Substitutions in a minibinder against a DUF6455 domain-containing protein

The target is a DUF6455 domain-containing protein from Alphaproteobacteria, possibly one domain of a longer chain. Its site is mostly helical, with a little loop, and mixes hydrophobic, polar and charged side chains.

Target sequence: MSFLDYLISVDARTALMGRMMQKLGVDRQLKTIPDHEAVTSRAVDRCRSCGHQDECAVWLDENEQPNDPPDYCRNRDLIARLQHAAGLR

Starting minibinder, 92 residues: LDEVIERVLRSLREIKRELPGAADSVDRVILLLRIVRDKAESDREKLEGVRVIISSAERRREETSSPEEREAYERILSELRFLRREVERALQ

Computed backbone of the complex, before any changes:
């Protein structure tokens, strides 16, 4: 993967993941983690390896107040941990 | 050029502090610029990376309905365009 392809992919998947985290109520909790930049970077890499980006974007548009991420989301475990830490679960 | 990038990164952190309602947007630009700093293997790649970040910021500025986010992107673009000029100068 070229440098520019990597950069473009990170830009797109950071936006998509940010929408997911916000809708599941964990965007603020993520920022409380001491290494949140590294955690965010790894989460973006998991999202970049996911083949469901278009389906994910549609899901985000169709689901106003979801309680769970879609089953294919590779960040399900991270989101669940953040929800638990934030008292949402 | 790394010194110029670091100066721009400091400016972006100031924007984040002054416009907290746009913090997520500023953080995204900071992340992208750090990737350019750490992963670009040449000044040409730095230039190409900065151009990508500028295009992304221009698009997101047009998409936002938040006046605070719009102001943040205007200031971000001013810093990135300054950086682009410095990289272009280094390549001559």
């Amino acid at each position: 993967m070229s440098f520019l392809d990597y950069l473009i992919s990170v830009d797109a998947r950071t936006a998509l993941m940010g929408r997911m985290m916000q809708k599941l109520g964990v965007d603020r909790q993520l920022k409380t983690i001491p290494d949140h930049e590294a955690v965010t970077s790894r989460a973006v890499d998991r999202c970049r390896s996911c083949g469901h980006q278009d389906e994910c974007a549609v899901w985000l548009d169709e689901n106003e107040q979801p309680n769970d991420p879609p089953d294919y989301c590779r960040n399900r475990d991270l989101i669940a941990r953040l929800q638990h830490a934030a008292g949402l679960r | 050029l790394d010194e110029v990038i670091e100066r721009v990164l400091r400016s972006l952190r100031e924007i984040k502090r002054e416009l907290p309602g746009a913090a997520d947007s500023v953080d995204r630009v900071i992340l992208l610029l750090r990737i350019v700093r750490d992963k670009a293997e040449s000044d040409r790649e730095k230039l190409e990376g900065v151009r990508v970040i500028i295009s992304s910021a221009e698009r997101r500025r047009e998409e936002t309905s938040s006046p605070e986010e719009r102001e943040a992107y205007e200031r971000i673009l001013s810093e990135l365009r300054f950086l682009r000029r410095e990289v272009e100068r280094a390549l001559q």

All structures and binding effects here are computed predictions, not measurements. Each mutant is built from and compared with the parent sequence, meaning the best design so far. Residues belong to the binder unless assigned to the target.

1. In p.Asp27Asn + p.Leu31Asp, helix 2 gives up Asp27, which forms a salt bridge with target Lys31, and Leu31, which grazes target Val10 and Thr14. Predicted affinity stands far below that of the parent sequence. Asn27 only brushes target His36 and Glu37, and Asp31 finds no steady partner. Losing the bridge and putting a charge beside nonpolar surface may both contribute.

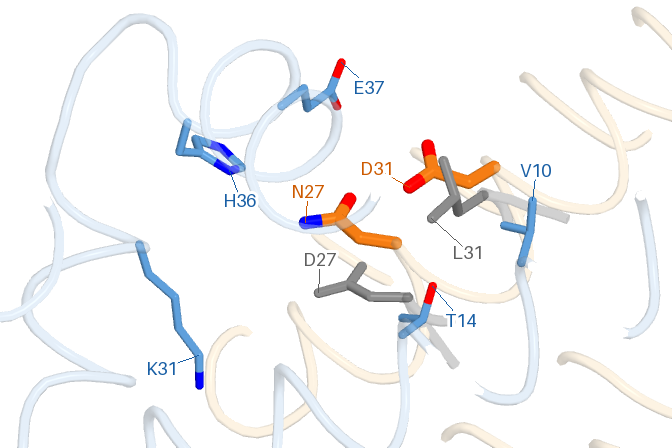
Substitutions p.Asp27Asn + p.Leu31Asp, with old side chains gray, new ones orange, and target Val10, Thr14, Lys31, His36 and Glu37 blue. The close-ups each come from a single predicted structure, whose polar contacts are dashed; only those that persist from model to model count as bonds in the text.

2. Mutant p.Leu31Lys + p.Ile53Lys replaces Leu31, near target Val10 and Thr14, and helix 3's Ile53, in light contact with target Leu7. Introduce both and what you get is a steep decline in predicted binding. No reliable binding arrangement emerges, perhaps because charged side chains are costly to bury at these hydrophobic positions.

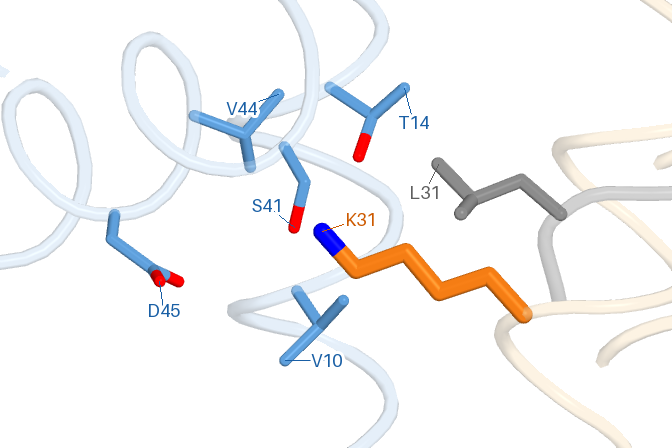
Substitution p.Leu31Lys with target Val10, Thr14, Ser41, Val44 and Asp45.

3. Mutant p.Leu32Ile + p.Glu45Leu alters Leu32 in helix 2, lying against target Leu7, Val10 and Asp11, and Glu45 in helix 3, against target Phe3. The complex is predicted to form much less readily. The binder cannot be placed with confidence. Isoleucine branches closer to the backbone and may fit poorly, but neither substitution is tested alone.

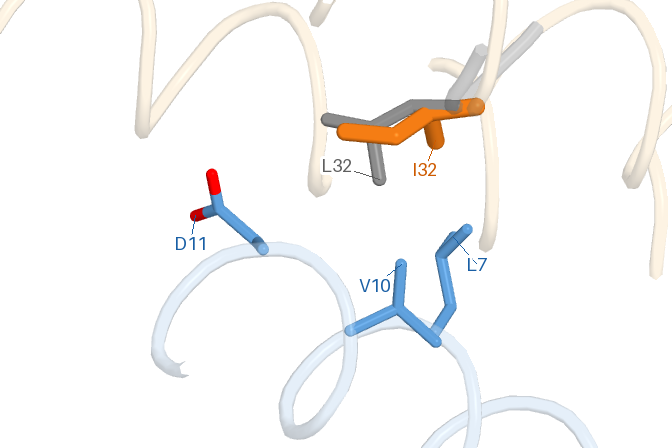
Substitution p.Leu32Ile with target Leu7, Val10 and Asp11.

4. Mutant p.Arg28Val + p.Glu45Met removes the charges of helix 2's Arg28, resting on target Thr14, and Glu45, beside target Phe3. In this model, the pair appears to leave the binder far worse at binding. Its position is uncertain, so contacts offer no explanation, though valine is short and generally a poor helix former.

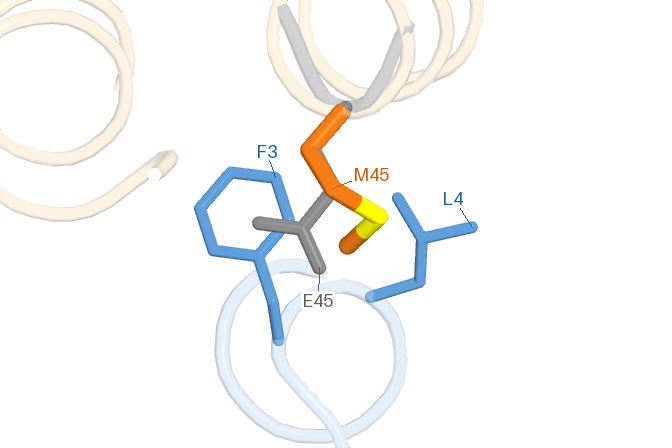
Substitution p.Glu45Met with target Phe3 and Leu4.

5. The single substitution p.Glu48Val changes a helix 3 glutamate that leans on target Leu4. The modelled interface becomes weaker. Val48 still meets target Leu4, but Val52 loses its contact with target Ile8. Valine's branched shape may disturb nearby packing enough to outweigh its added hydrophobicity.

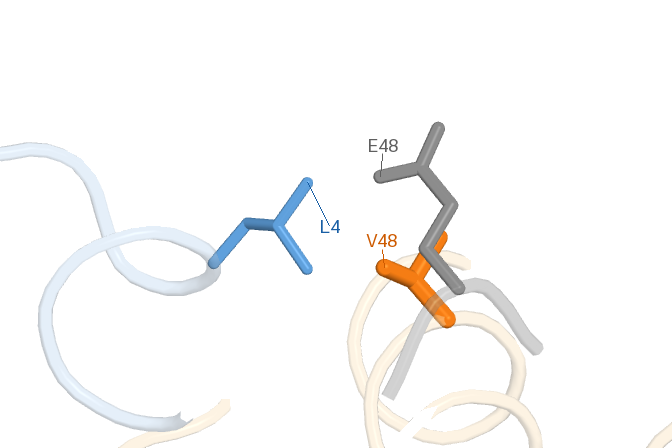
Substitution p.Glu48Val with target Leu4.

6. Mutant p.Gly49Tyr puts a large ring on helix 3 where Gly49 skims target Phe3, Leu4 and Leu7. Computed affinity stands far below that of the parent sequence, and no dependable complex is found. Glycine probably lets the helices approach closely, leaving no room for tyrosine.

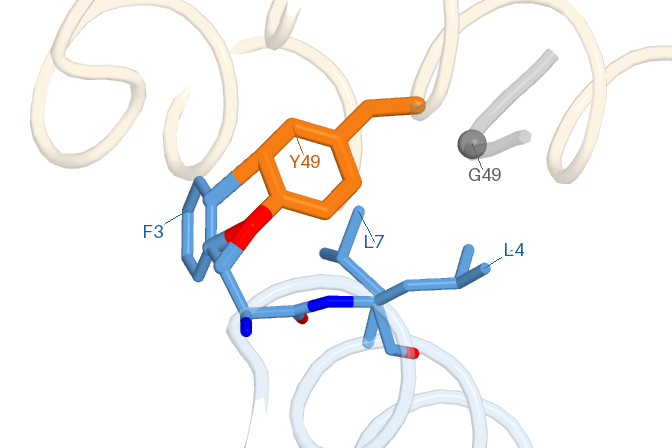
Substitution p.Gly49Tyr with target Phe3, Leu4 and Leu7.

7. Mutant p.Arg28Phe + p.Leu31Ala exchanges Arg28, on target Thr14, and trims Leu31, at the edge of target Val10 and Thr14. Make these changes and predicted binding declines. Phe28 meets target Asp11 and Thr14, while Ala31 has no lasting contact. Lys39 gains target Tyr6, but Val36 loses target Leu7. The loss of leucine's bulk could mask any benefit from the ring.

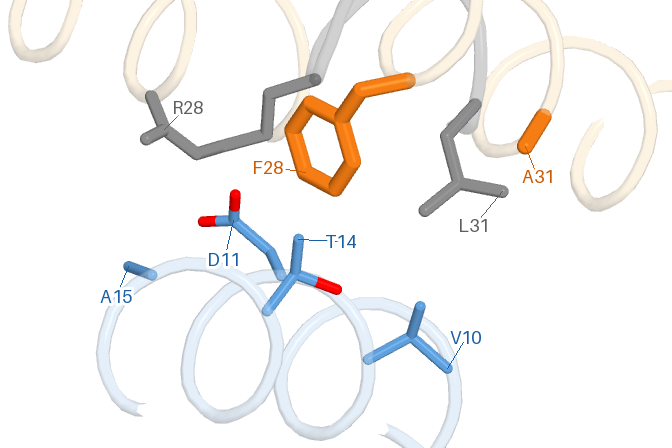
Substitutions p.Arg28Phe + p.Leu31Ala with target Val10, Asp11, Thr14 and Ala15.

8. Mutant p.Arg28Tyr + p.Gly49Asn replaces the arginine on target Thr14 and the glycine facing target Phe3, Leu4 and Leu7. The complex is expected to form far less readily. Its geometry is unresolved. Crowding at position 49 would agree with mutant 6, although Tyr28 may also contribute.

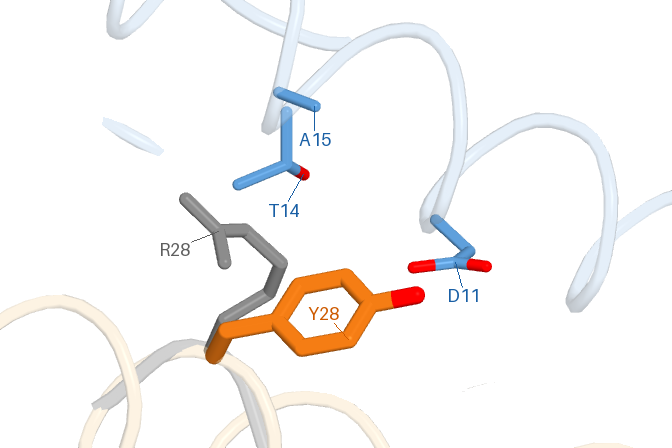
Substitution p.Arg28Tyr with target Asp11, Thr14 and Ala15.

9. In p.Arg34Val + p.Lys39Phe, hydrophobic residues replace two on helix 2: Arg34, salt-bridged to target Glu37, and Lys39, lying along target Phe3. The modelled binder appears much worse at engaging the target. No trustworthy placement results. Valine cannot keep the salt bridge, a plausible cost that cannot be separated from the effect of Phe39.

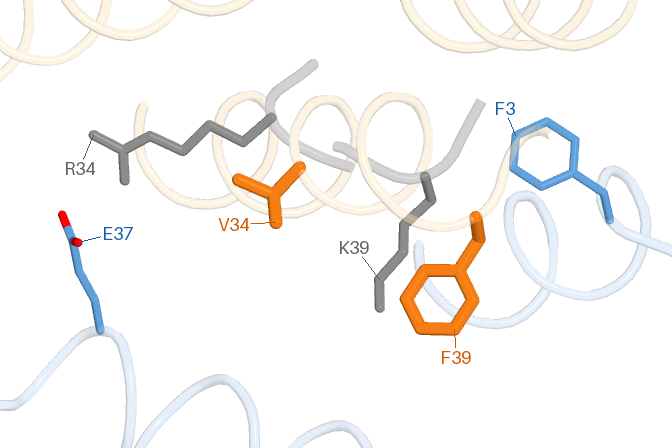
Substitutions p.Arg34Val + p.Lys39Phe with target Phe3 and Glu37.

10. Mutant p.Arg28Tyr + p.Ser56Asn changes Arg28, against target Thr14, and helix 3's Ser56, hydrogen-bonded to target Asp11. The predicted interface becomes far weaker, with no clear docking position. Asparagine may be too long to reproduce serine's bond, or the tyrosine shared with mutant 8 may fit badly.

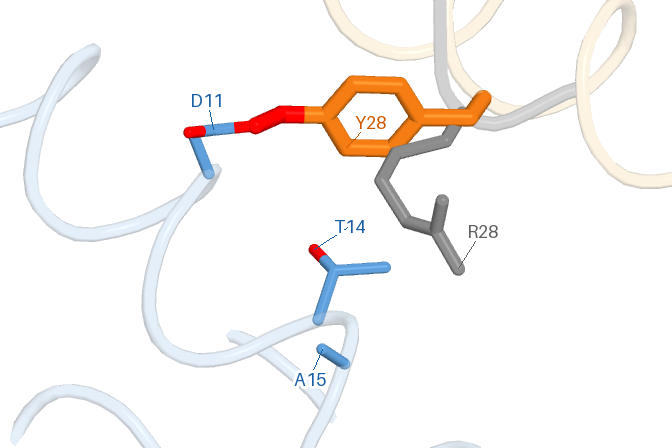
Substitution p.Arg28Tyr beside target Asp11, Thr14 and Ala15.

11. Mutant p.Lys39Met + p.Glu45Leu makes two charged neighbours of target Phe3 nonpolar. Expected affinity stands below that of the parent sequence. The binder sits differently: Met39 contacts target Leu7, Asp11 and Arg48, while Leu45 meets target Val10 and makes a backbone hydrogen bond to target Tyr6. The original charges may help set the binder's orientation.

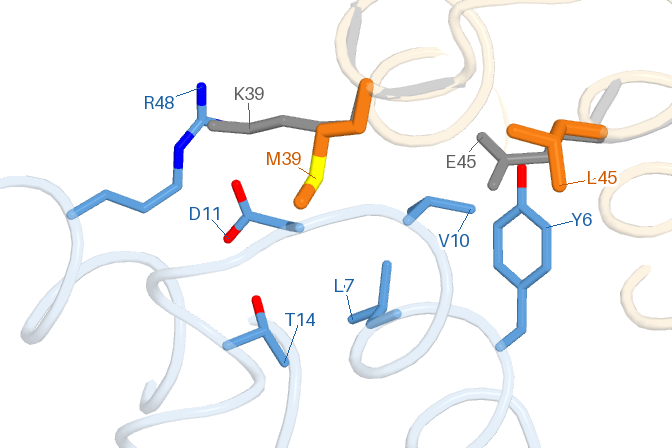
Substitutions p.Lys39Met + p.Glu45Leu with target Tyr6, Leu7, Val10, Asp11, Thr14 and Arg48.

12. Mutant p.Ser11Ala + p.Asp24Leu changes Ser11 in helix 1, which has no steady target contact, and Asp24 in helix 2, which bridges to target Lys31 but lies near target Asp27. Introduce the pair and you get an improvement in predicted binding, so this becomes the parent sequence. Ala11 stays out of contact, and Leu24 brushes target Gly18, Asp27 and Leu30. Arg13 gains a salt bridge to target Glu37, Lys16 a hydrogen bond to target His36, and Pro20 a backbone hydrogen bond to target Lys31. Relief of repulsion between the aspartates is a likely reason, though alanine may also stabilize helix 1.

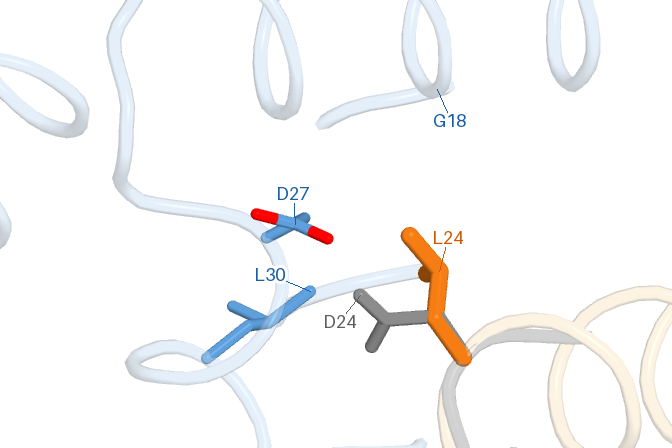
Substitution p.Asp24Leu with target Gly18, Asp27 and Leu30.

13. Mutant p.Arg28Phe + p.Ile53Val swaps the arginine on target Thr14 and shortens the isoleucine grazing target Leu7. The complex is predicted to form far more readily, and both substitutions join the parent sequence. Phe28 settles among target Thr14, Met17, Gly18 and Thr40, while Val53 has no stable contact. Leu24 reaches target Met21 and Arg60 hydrogen-bonds to target Thr14, though Pro20 loses its bond. The ring probably fills space beside the target's glycine. Unlike mutant 7, this design has Ala11, Leu24, Leu31 and Val53, so any benefit from phenylalanine seems to depend on context.

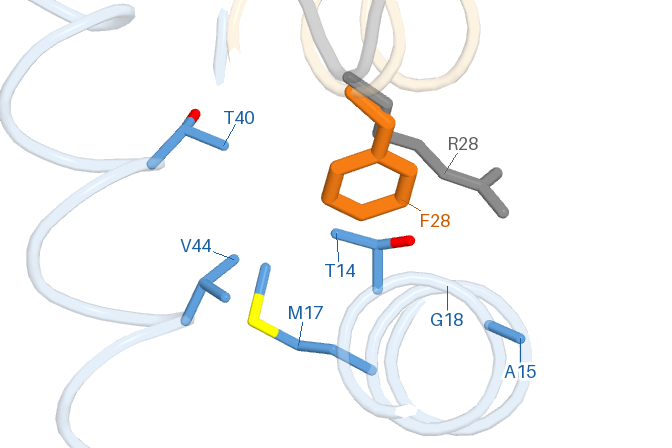
Substitution p.Arg28Phe with target Thr14, Ala15, Met17, Gly18, Thr40 and Val44.

14. Mutant p.Phe28Arg + p.Leu31Glu removes that ring from target Thr14, Met17, Gly18 and Thr40 and replaces Leu31, now nestled against target Val10, Ser41 and Val44. In this model, the binder appears far worse at binding. Arg28 holds only target Thr14, bonding to its backbone, and Glu31 hydrogen-bonds to target Ser41. Ile30 gains target Glu37, but Val52 and Arg60 lose target Ile8 and Ala15, respectively. The new polar bonds apparently cannot repay the lost hydrophobic packing.

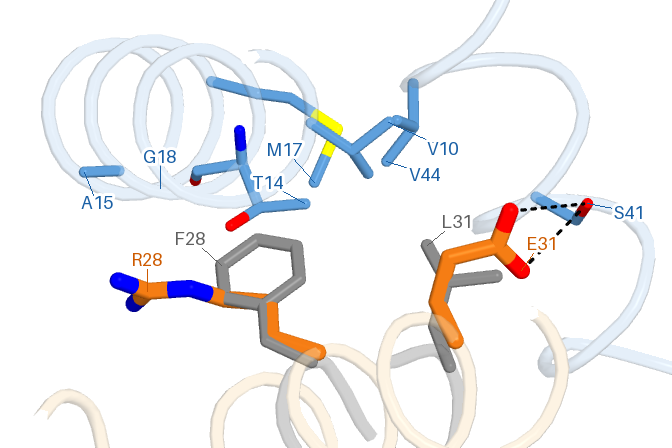
Substitutions p.Phe28Arg + p.Leu31Glu with target Val10, Thr14, Met17, Gly18, Ser41 and Val44.

15. Mutant p.Ala23Asp + p.Glu45Leu alters helix 2's Ala23, touching target Lys31, and Glu45, touching target Phe3. The computed interface becomes weaker. Both positions keep their partners, with no salt bridge from Asp23, and Leu31 loses target Ser41. These small shifts do not clearly explain the decline.

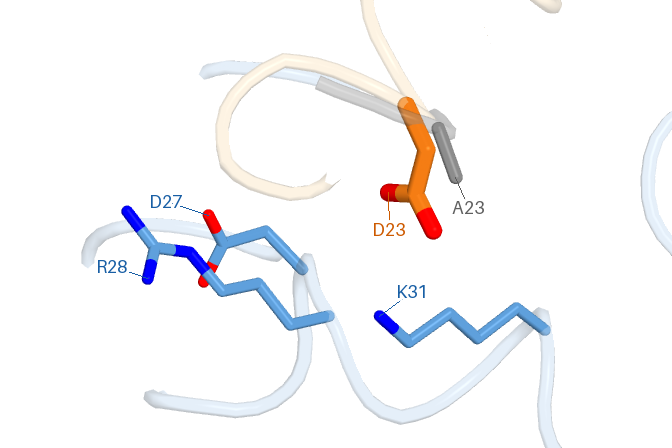
Substitution p.Ala23Asp with target Asp27, Arg28 and Lys31.

16. Substitution p.Lys16Ala shortens a helix 1 lysine that hydrogen-bonds to target His36 and pairs with target Glu37. Predicted affinity stands above that of the parent sequence, and the substitution is kept. Ala16 scarcely reaches target His36, but binder Asp27 now rests against target His36 and Glu37, and Leu24 against target Leu30. Ala23 loses target Lys31, and Leu31 loses target Val10 and Ser41. Removing the long side chain may let this part of helix 2 seat more closely.

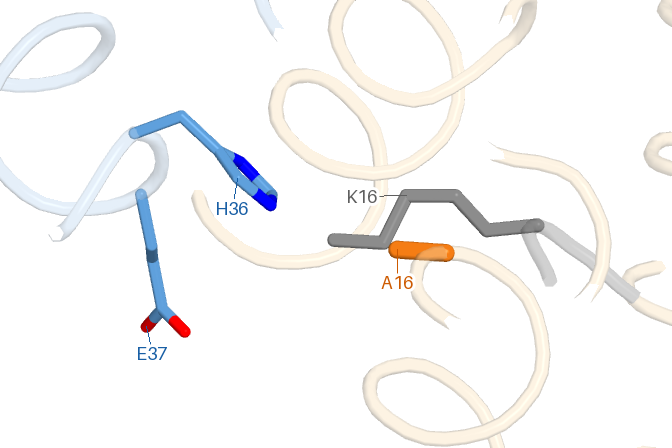
Substitution p.Lys16Ala with target His36 and Glu37.

The best design is mutant 16, carrying p.Ser11Ala + p.Lys16Ala + p.Asp24Leu + p.Arg28Phe + p.Ile53Val. It is predicted to bind far better than the starting design, with a confidently modelled interface.

Final sequence: LDEVIERVLRALREIARELPGAALSVDFVILLLRIVRDKAESDREKLEGVRVVISSAERRREETSSPEEREAYERILSELRFLRREVERALQ

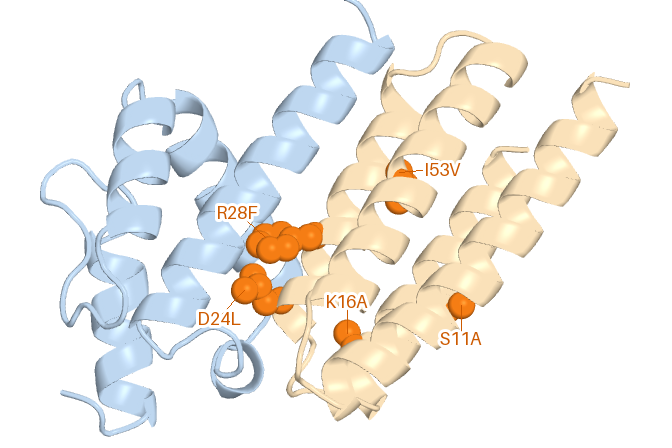
The whole final complex, with the target pale blue, the binder pale orange and side chains that differ from the start as orange spheres.

The predictions favor a hydrophobic face along helix 2. Leu24 meets target Met21 and Leu30, Phe28 lies among target Thr14, Met17, Gly18, Thr40 and Val44, and Leu31 adjoins target Val44. Leu32, Ile35 and Val36, with Val52 on helix 3, cover the nonpolar stretch from target Phe3 to Val10. Polar partners flank this face: Arg13 and Arg34 for target Glu37, and Ser56, Arg59 and Arg60 for target Asp11. Small residues are preferred at two positions, alanine at 16 and glycine at 49.

The predictions argue against bulk at 49 and valine at 48. From paired substitutions only, they also disfavor charge at 24, 28 or 31, replacing Arg34 or Ser56, and making Lys39 or Glu45 hydrophobic. Added hydrophobicity appears useful near target Met17 and Met21, whereas the charged rim around target Phe3 and Leu4 is best retained.